Client: The target is a VOC family protein from Streptomyces: MVAPAKLAHVVLKTGRLEEMINWYAEVLDGRPVFTNEMLGFMTYDDEHHRVAFLGVGSSVTPGMEHTGLEHFAFTYEKLGDLVDNYKRLKGKGIEPVWVINHGMTVSMYYADPDGNRVELQIDNFPDAESTQAYLLSDEFQKNPIGVEFDPDDFVTRFEAGEPESELTKRP

The starting design is a 69-residue minibinder: SANDTPEERAYKEELRQRMLALIRQHPDRFIAVFGSEERRQRLLRVVEEMEATVEAFESAFDILQAIAQ

A model of the two together, with the target as the first chain:
């Protein structure tokens, strides 16, 4: 059996090409690689492009009844990186639209200029065994969605030195 | 750019010609993705005028090749 090594990239069609590439470069703390009238590429690591953009003539956002991409997610390695990114984006006037502890992740959802949902998250458990144990827990079975929280309070607790095990525990 | 080696210039030009061929040879695919024949013609002009790094040419070719399939 052979599995892929990684998700290489995502390609988005947009009528807001310049706005979209700049938004993703900001939100992911990355950089534009190339843009012109009809094509755009951005990355945050060694890949040539992680998010690519095709400039189309429509700015119509799909409605809730349309099938397709619901959201895509990026995981930070350290909780402090998620906190630092939240603070940096807030200073630029970019705020999440949904902030929730799903149990397995602490997640901050953003909406791009076209309304696509982007989830920035941290894994709350160190391995698959502990994650699976949580998924079987009474807490998760009672509420498989999660508990919303105030990100500013979360940042205050983090900066005061509250242990990560308490910060990532679902209230 | 003027700073490219002759080999880099030749490679970029090969990728450009292959992208142009993909767009010309698969009109229905590129119309479906970009929305109209007018926009397909605009894409041809954009590729004809493209100035970029080797990496950007490779990224553009990769994506346009996938569209043509």
């Amino acid at each position: 059996m052979v599995a892929p090594a990684k998700l290489a990239h995502v390609v988005l069609k947009t009528g807001r090409l310049e706005e979209m590439i700049n938004w993703y470069a900001e939100v992911l703390d990355g950089r534009p690689v190339f843009t012109n009238e009809m094509l755009g590429f951005m990355t945050y690591d060694d890949e040539h492009h992680r998010v690519a953009f095709l400039g189309v003539g429509s700015s119509v956002t799909p409605g809730m009844e349309h099938t397709g991409l619901e959201h895509f997610a990026f995981t930070y390695e350290k909780l402090g990186d998620l906190v630092d990114n939240y603070k940096r984006l807030k200073g630029k006037g970019i705020e999440p639209v949904w902030v929730i502890n799903h149990g397995m992740t602490v997640s901050m959802y953003y909406a791009d200029p076209d309304g696509n949902r982007v989830e920035l998250q941290i894994d709350n458990f160190p391995d698959a065994e502990s994650t699976q144990a949580y998924l079987l827990s009474d807490e998760f079975q009672k509420n498989p969605i999660g508990v919303e929280f105030d990100p500013d309070d979360f940042v205050t607790r983090f900066e005061a030195g509250e242990p990560e095990s308490e910060l990532t525990k679902r209230p | 750019s003027a700073n490219d080696t002759p080999e880099e210039r030749a490679y970029k030009e090969e990728l450009r010609q292959r992208m142009l061929a993909l767009i010309r040879q698969h009109p229905d695919r590129f119309i479906a993705v970009f929305g109209s024949e007018e926009r397909r013609q605009r894409l041809l002009r954009v590729v004809e005028e493209m100035e970029a790094t080797v990496e950007a040419f490779e990224s553009a070719f990769d994506i346009l090749q996938a569209i043509a399939q």

Where does it sit?

Consultant: On target strands bearing F34, F41 and L54, and loops bearing M38, H48 and H49. Binder helices 2 and 3 gather around M38, while helix 4 covers F41 and the histidines. All structures, and all judgments of whether an edit alters binding, are computed rather than measured.

Client: Call the best design so far the incumbent, and let each new design start from it. True or false: L43M with M50K would favor binding.

Consultant: False; predicted binding is far worse. Binder L43 rests against target M38, and binder M50 against target F34. The edits may disrupt these hydrophobic contacts, but no reliable pose emerges to show how.

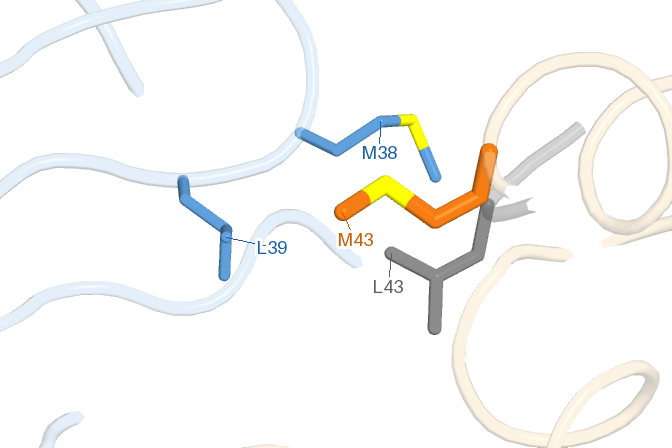
L43M beside target M38 and L39, with the old side chain gray, the new one orange and target residues blue. The close-ups each come from a single predicted structure, whose polar contacts are dashed; only those that persist from model to model count as bonds in the text.

Client: Could you help me understand how A52G with E55D affects recognition?

Consultant: Predicted recognition is essentially the same, so the incumbent stays. Glycine gives up alanine's contact with target F34, while aspartate adds a hydrogen bond to target H48. The two may offset each other.

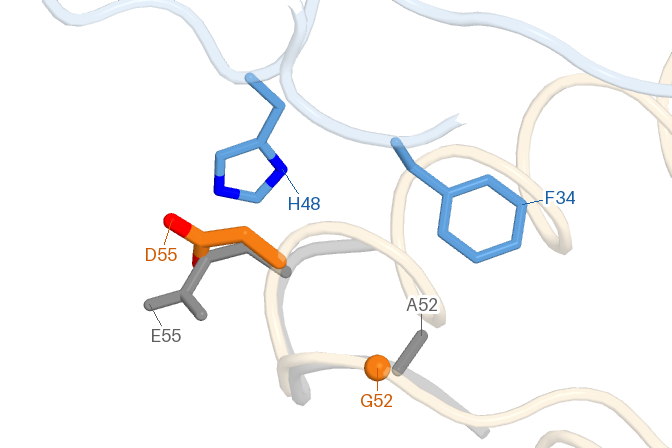
E55D and A52G with target F34 and H48.

Client: For R39A with I67L, which way does binding move?

Consultant: Neither way, as modelled. Alanine only grazes target M38 and loses arginine's hold on G55, V56 and G57. Leucine settles against target L54 and binder E55 gains a salt bridge to target R31, perhaps compensating.

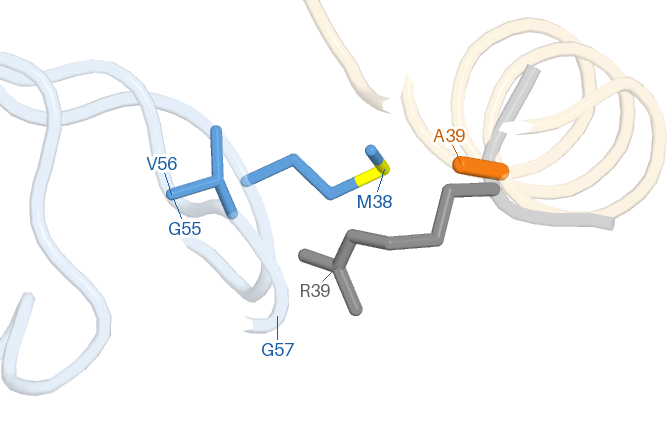
R39A with target M38, G55, V56 and G57.

Client: True or false: R42L with E55N would favor binding.

Consultant: False; binding is predicted to be unaffected. Leucine keeps arginine's contact with target M38 but loses the salt bridge to E37, while asparagine hydrogen-bonds to target H48. That salt bridge seems dispensable here.

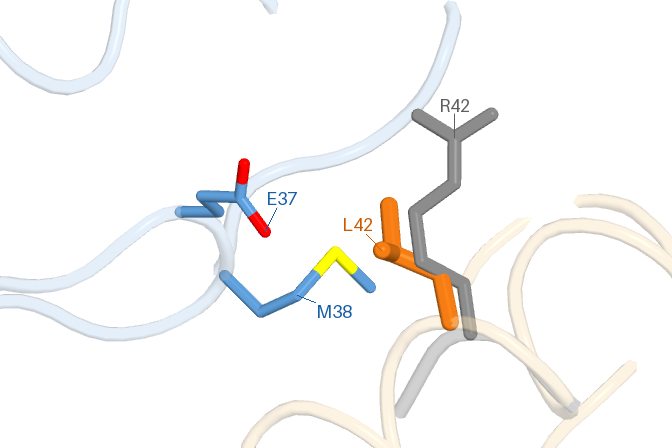
R42L with target E37 and M38.

Client: What do L43I and I63K do to recognition?

Consultant: Predicted recognition suffers. Binder residue 43 still meets target M38, but residue 63 leaves target F41 and H49 for V11, and neighboring contacts shift. Placing a charge among hydrophobic side chains is a plausible cost.

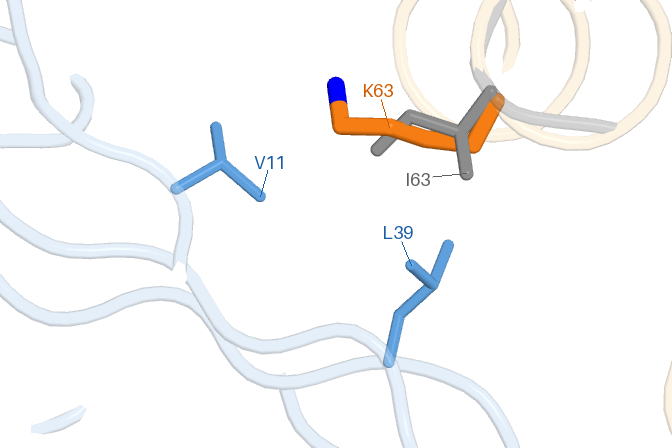
I63K near target V11 and L39, with the old binder laid onto the new pose.

Client: In which direction do V33Y and I63L take binding?

Consultant: Downward, by prediction. Tyrosine presses on target K13 and L54, which valine only brushes. Leucine keeps target F41 and exchanges H49 for V11 and L54. Binder E58 and S59 lose packing against the target histidines, which may matter, though neither edit can be singled out.

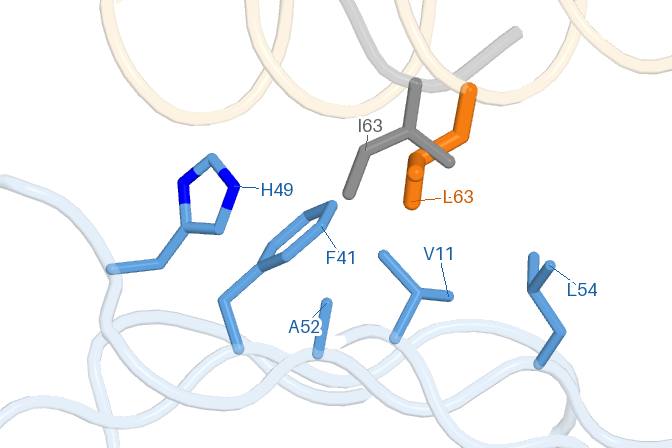
I63L with target V11, F41, H49 and L54.

Client: True or false: R40Y with S59D would improve on the incumbent.

Consultant: False; computed binding is about the same. Binder position 40 has no lasting target contact either way. Aspartate keeps serine's hydrogen bond to target H49 and adds one to H48, while binder E58 loses touch with H48.

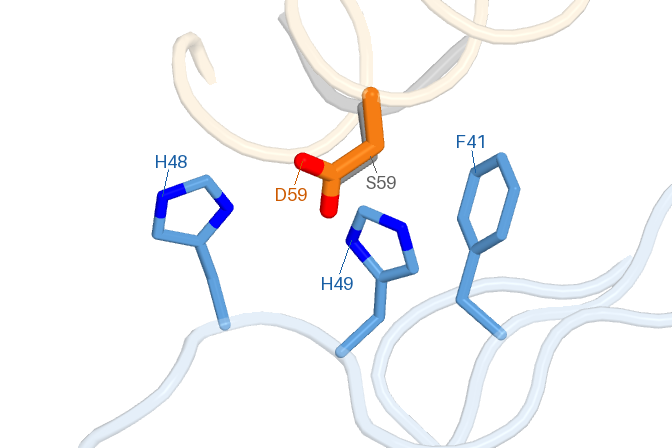
S59D with target F41, H48 and H49.

Client: I wonder how R39Y with E55S affects recognition.

Consultant: It looks essentially unchanged in the predictions. Tyrosine covers target M38, V56 and G57 as arginine does, without the hydrogen bond to the G55 backbone, and serine still meets target H48. Neither original charge appears essential.

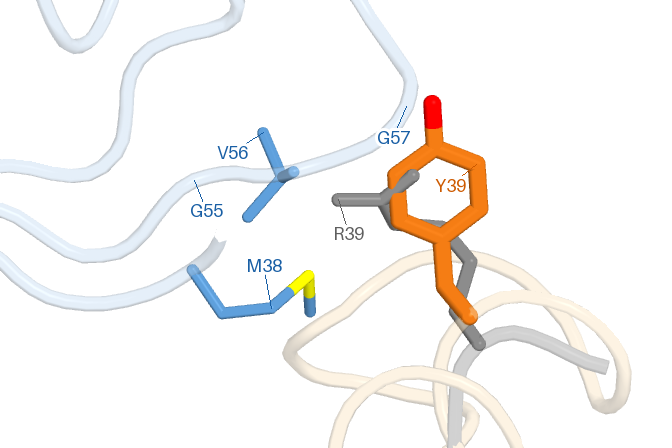
R39Y with target M38, G55, V56 and G57.

Client: For V33W with A60F, which way does binding go?

Consultant: Sharply downward, as predicted. Binder V33 skims target K13, L54 and V56, and binder A60 sits against target F41. Large rings may not fit, but the variant cannot be placed with confidence, so the cause is uncertain.

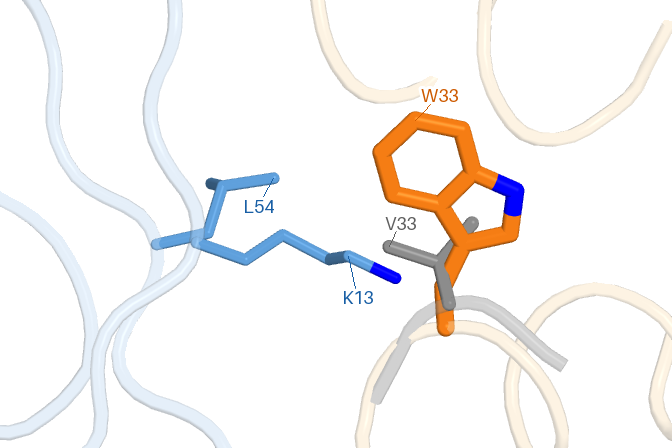
V33W with target K13 and L54.

Client: True or false: E58S with L64F would favor binding.

Consultant: False; expected binding holds level, and the starting design remains the incumbent. Serine drops glutamate's contact with target H48, while phenylalanine leans on target L39, which leucine scarcely reaches.

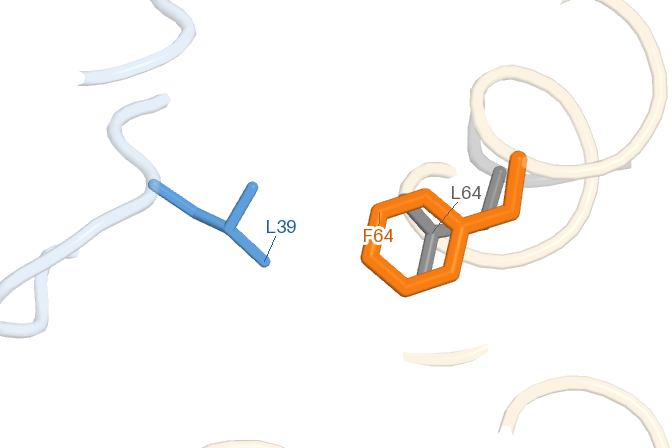
L64F with target L39.

Client: Help me understand the effect of E55D with A56D on recognition.

Consultant: Predicted recognition improves greatly, and this becomes the incumbent. Binder D56 keeps alanine's contact with target F34 and adds a hydrogen bond to target H48. Binder S59 now bonds to H48 too, and residue 55 stays against it. A short carboxylate suits a histidine donor, and E55D brought no gain alongside A52G, so A56D is the likelier cause, though it is not isolated.

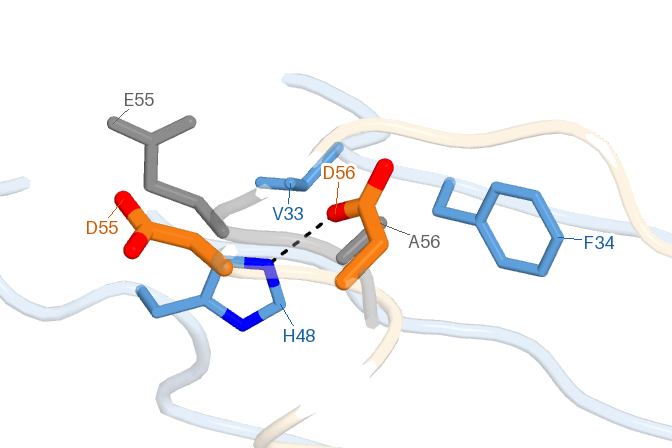
A56D and E55D with target V33, F34 and H48.

Client: With both aspartates carried forward, where do R39G and S59D send binding?

Consultant: Steeply downward, as computed. Glycine loses arginine's contacts with target G55, V56 and G57, and may loosen helix 3. Binder D59 bonds to both target histidines, as serine does. S59D was tolerated earlier, so any harm from it might reflect charge crowding near binder D55 and D56.

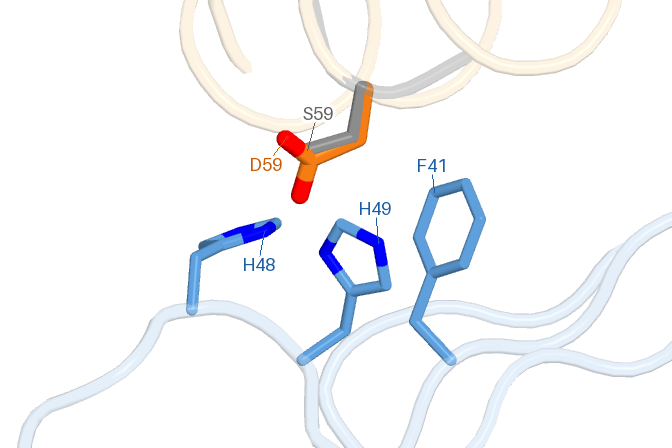
S59D with target F41, H48 and H49.

Client: True or false: V33T with D56E would favor binding.

Consultant: False; it is predicted to disfavor binding strongly. Threonine, like valine, hardly reaches the target. Glutamate lies against target V33 and F34 but loses the hydrogen bond to H48. Its charge matches aspartate's, suggesting that length matters here.

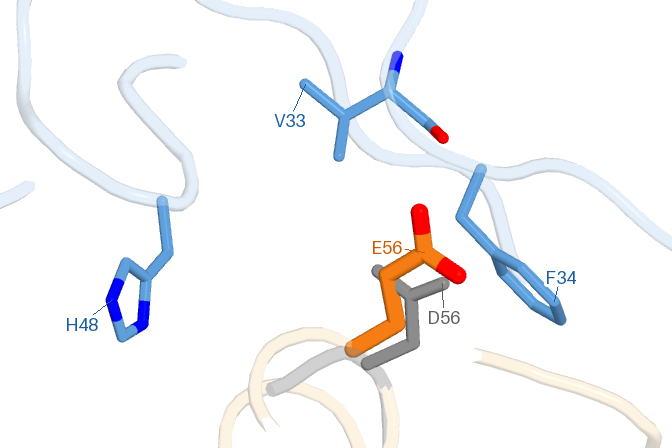
D56E with target V33, F34 and H48.

Client: How does recognition respond to F61L with I63L?

Consultant: It is predicted to improve, and both edits join the incumbent. Binder position 61 makes no consistent target contact before or after. L63 retains target F41 and L54 and adds V11, while binder A60 and I67 gain contact with F41 and L54, respectively. Leucine may fit this hydrophobic patch better, but I63L fared worse alongside V33Y, so context seems to matter and F61L may contribute.

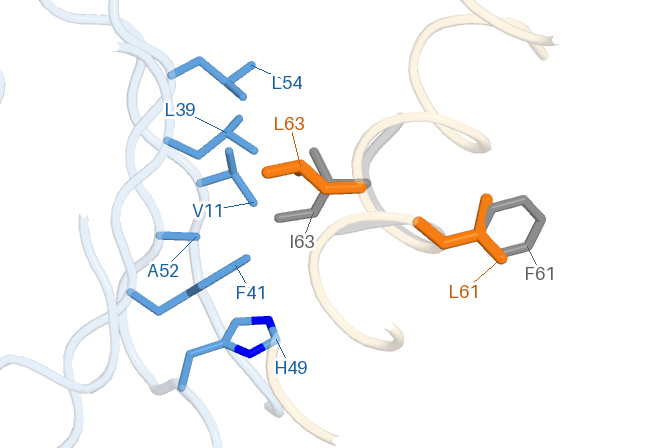
I63L and F61L with target V11, L39, F41, H49 and L54.

Client: For V46A with L63M, what is the direction of any change?

Consultant: Downward: modelled binding deteriorates. Alanine keeps target M38 but loses valine's contacts with N36 and E37. Methionine retains leucine's partners and adds target L39. Thinner coverage of the loop, or the cost of ordering a flexible methionine, could explain it.

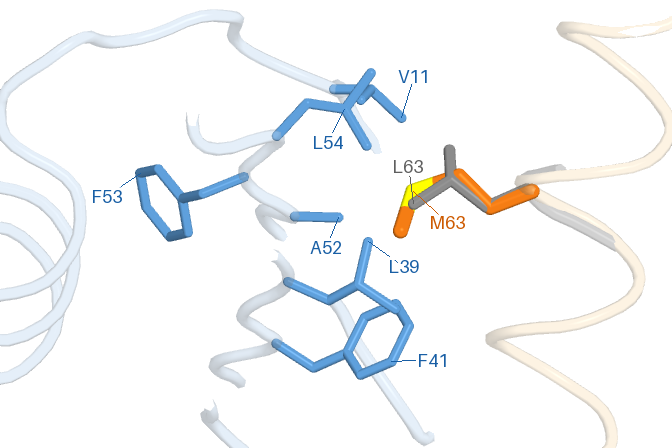
L63M with target V11, L39, F41 and L54.

Client: True or false: L64Q with I67V would favor binding.

Consultant: False; predicted binding is far worse. In the incumbent, L64 brushes target L39 and I67 rests on target L54. A polar residue and a shorter one may weaken this hydrophobic face, but there is no trustworthy pose to confirm it.

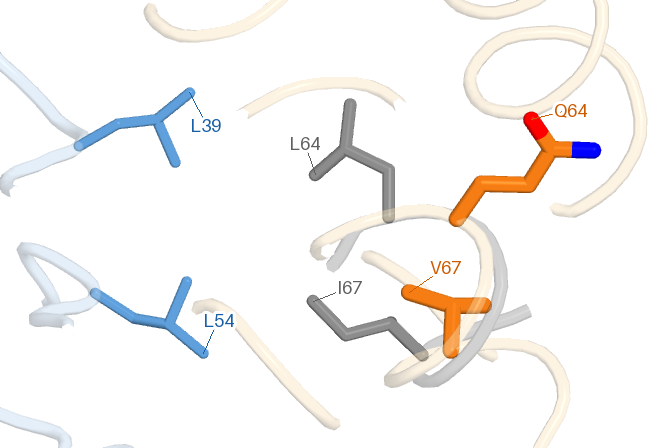
L64Q and I67V near target L39 and L54, with the variant laid onto the earlier design's pose.

Client: Which design is best overall?

Consultant: The one carrying E55D, A56D, F61L and I63L. It has a confidently modelled interface and is predicted to bind far better than the start: SANDTPEERAYKEELRQRMLALIRQHPDRFIAVFGSEERRQRLLRVVEEMEATVDDFESALDLLQAIAQ

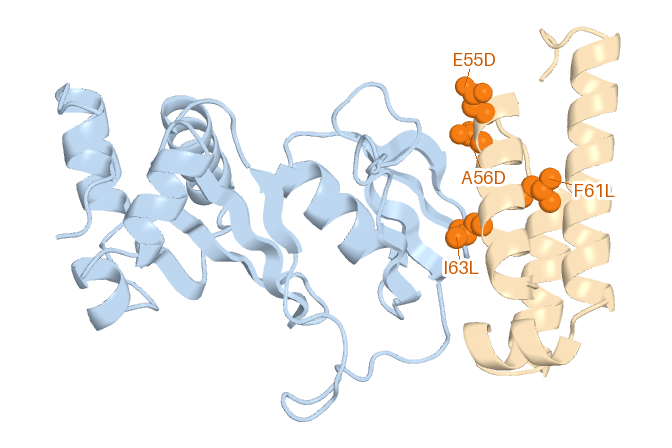
The final complex, with the target pale blue, the binder pale orange and side chains that differ from the start as orange spheres.

Client: What does this target want from a binder?

Consultant: The predictions favor short hydrogen-bonding side chains facing target H48: aspartate at binder position 56, supported by serine at 59. They favor a hydrophobic face over target V11, F41 and L54, made of binder A60, L63 and I67. Binder F34, L43 and V46 supply nonpolar cover for target M38, flanked by binder R39 and R42, while binder M50 and A52 cover target F34. Binder position 55 accepts several polar residues.

Designs with glutamate at binder position 56, lysine at 50 or 63, large rings at 33 or 60, glycine at 39, or less hydrophobic bulk at 46, 64 and 67 are disfavored, although each warning rests on paired edits. Extra contacts alone do not ensure better predicted binding.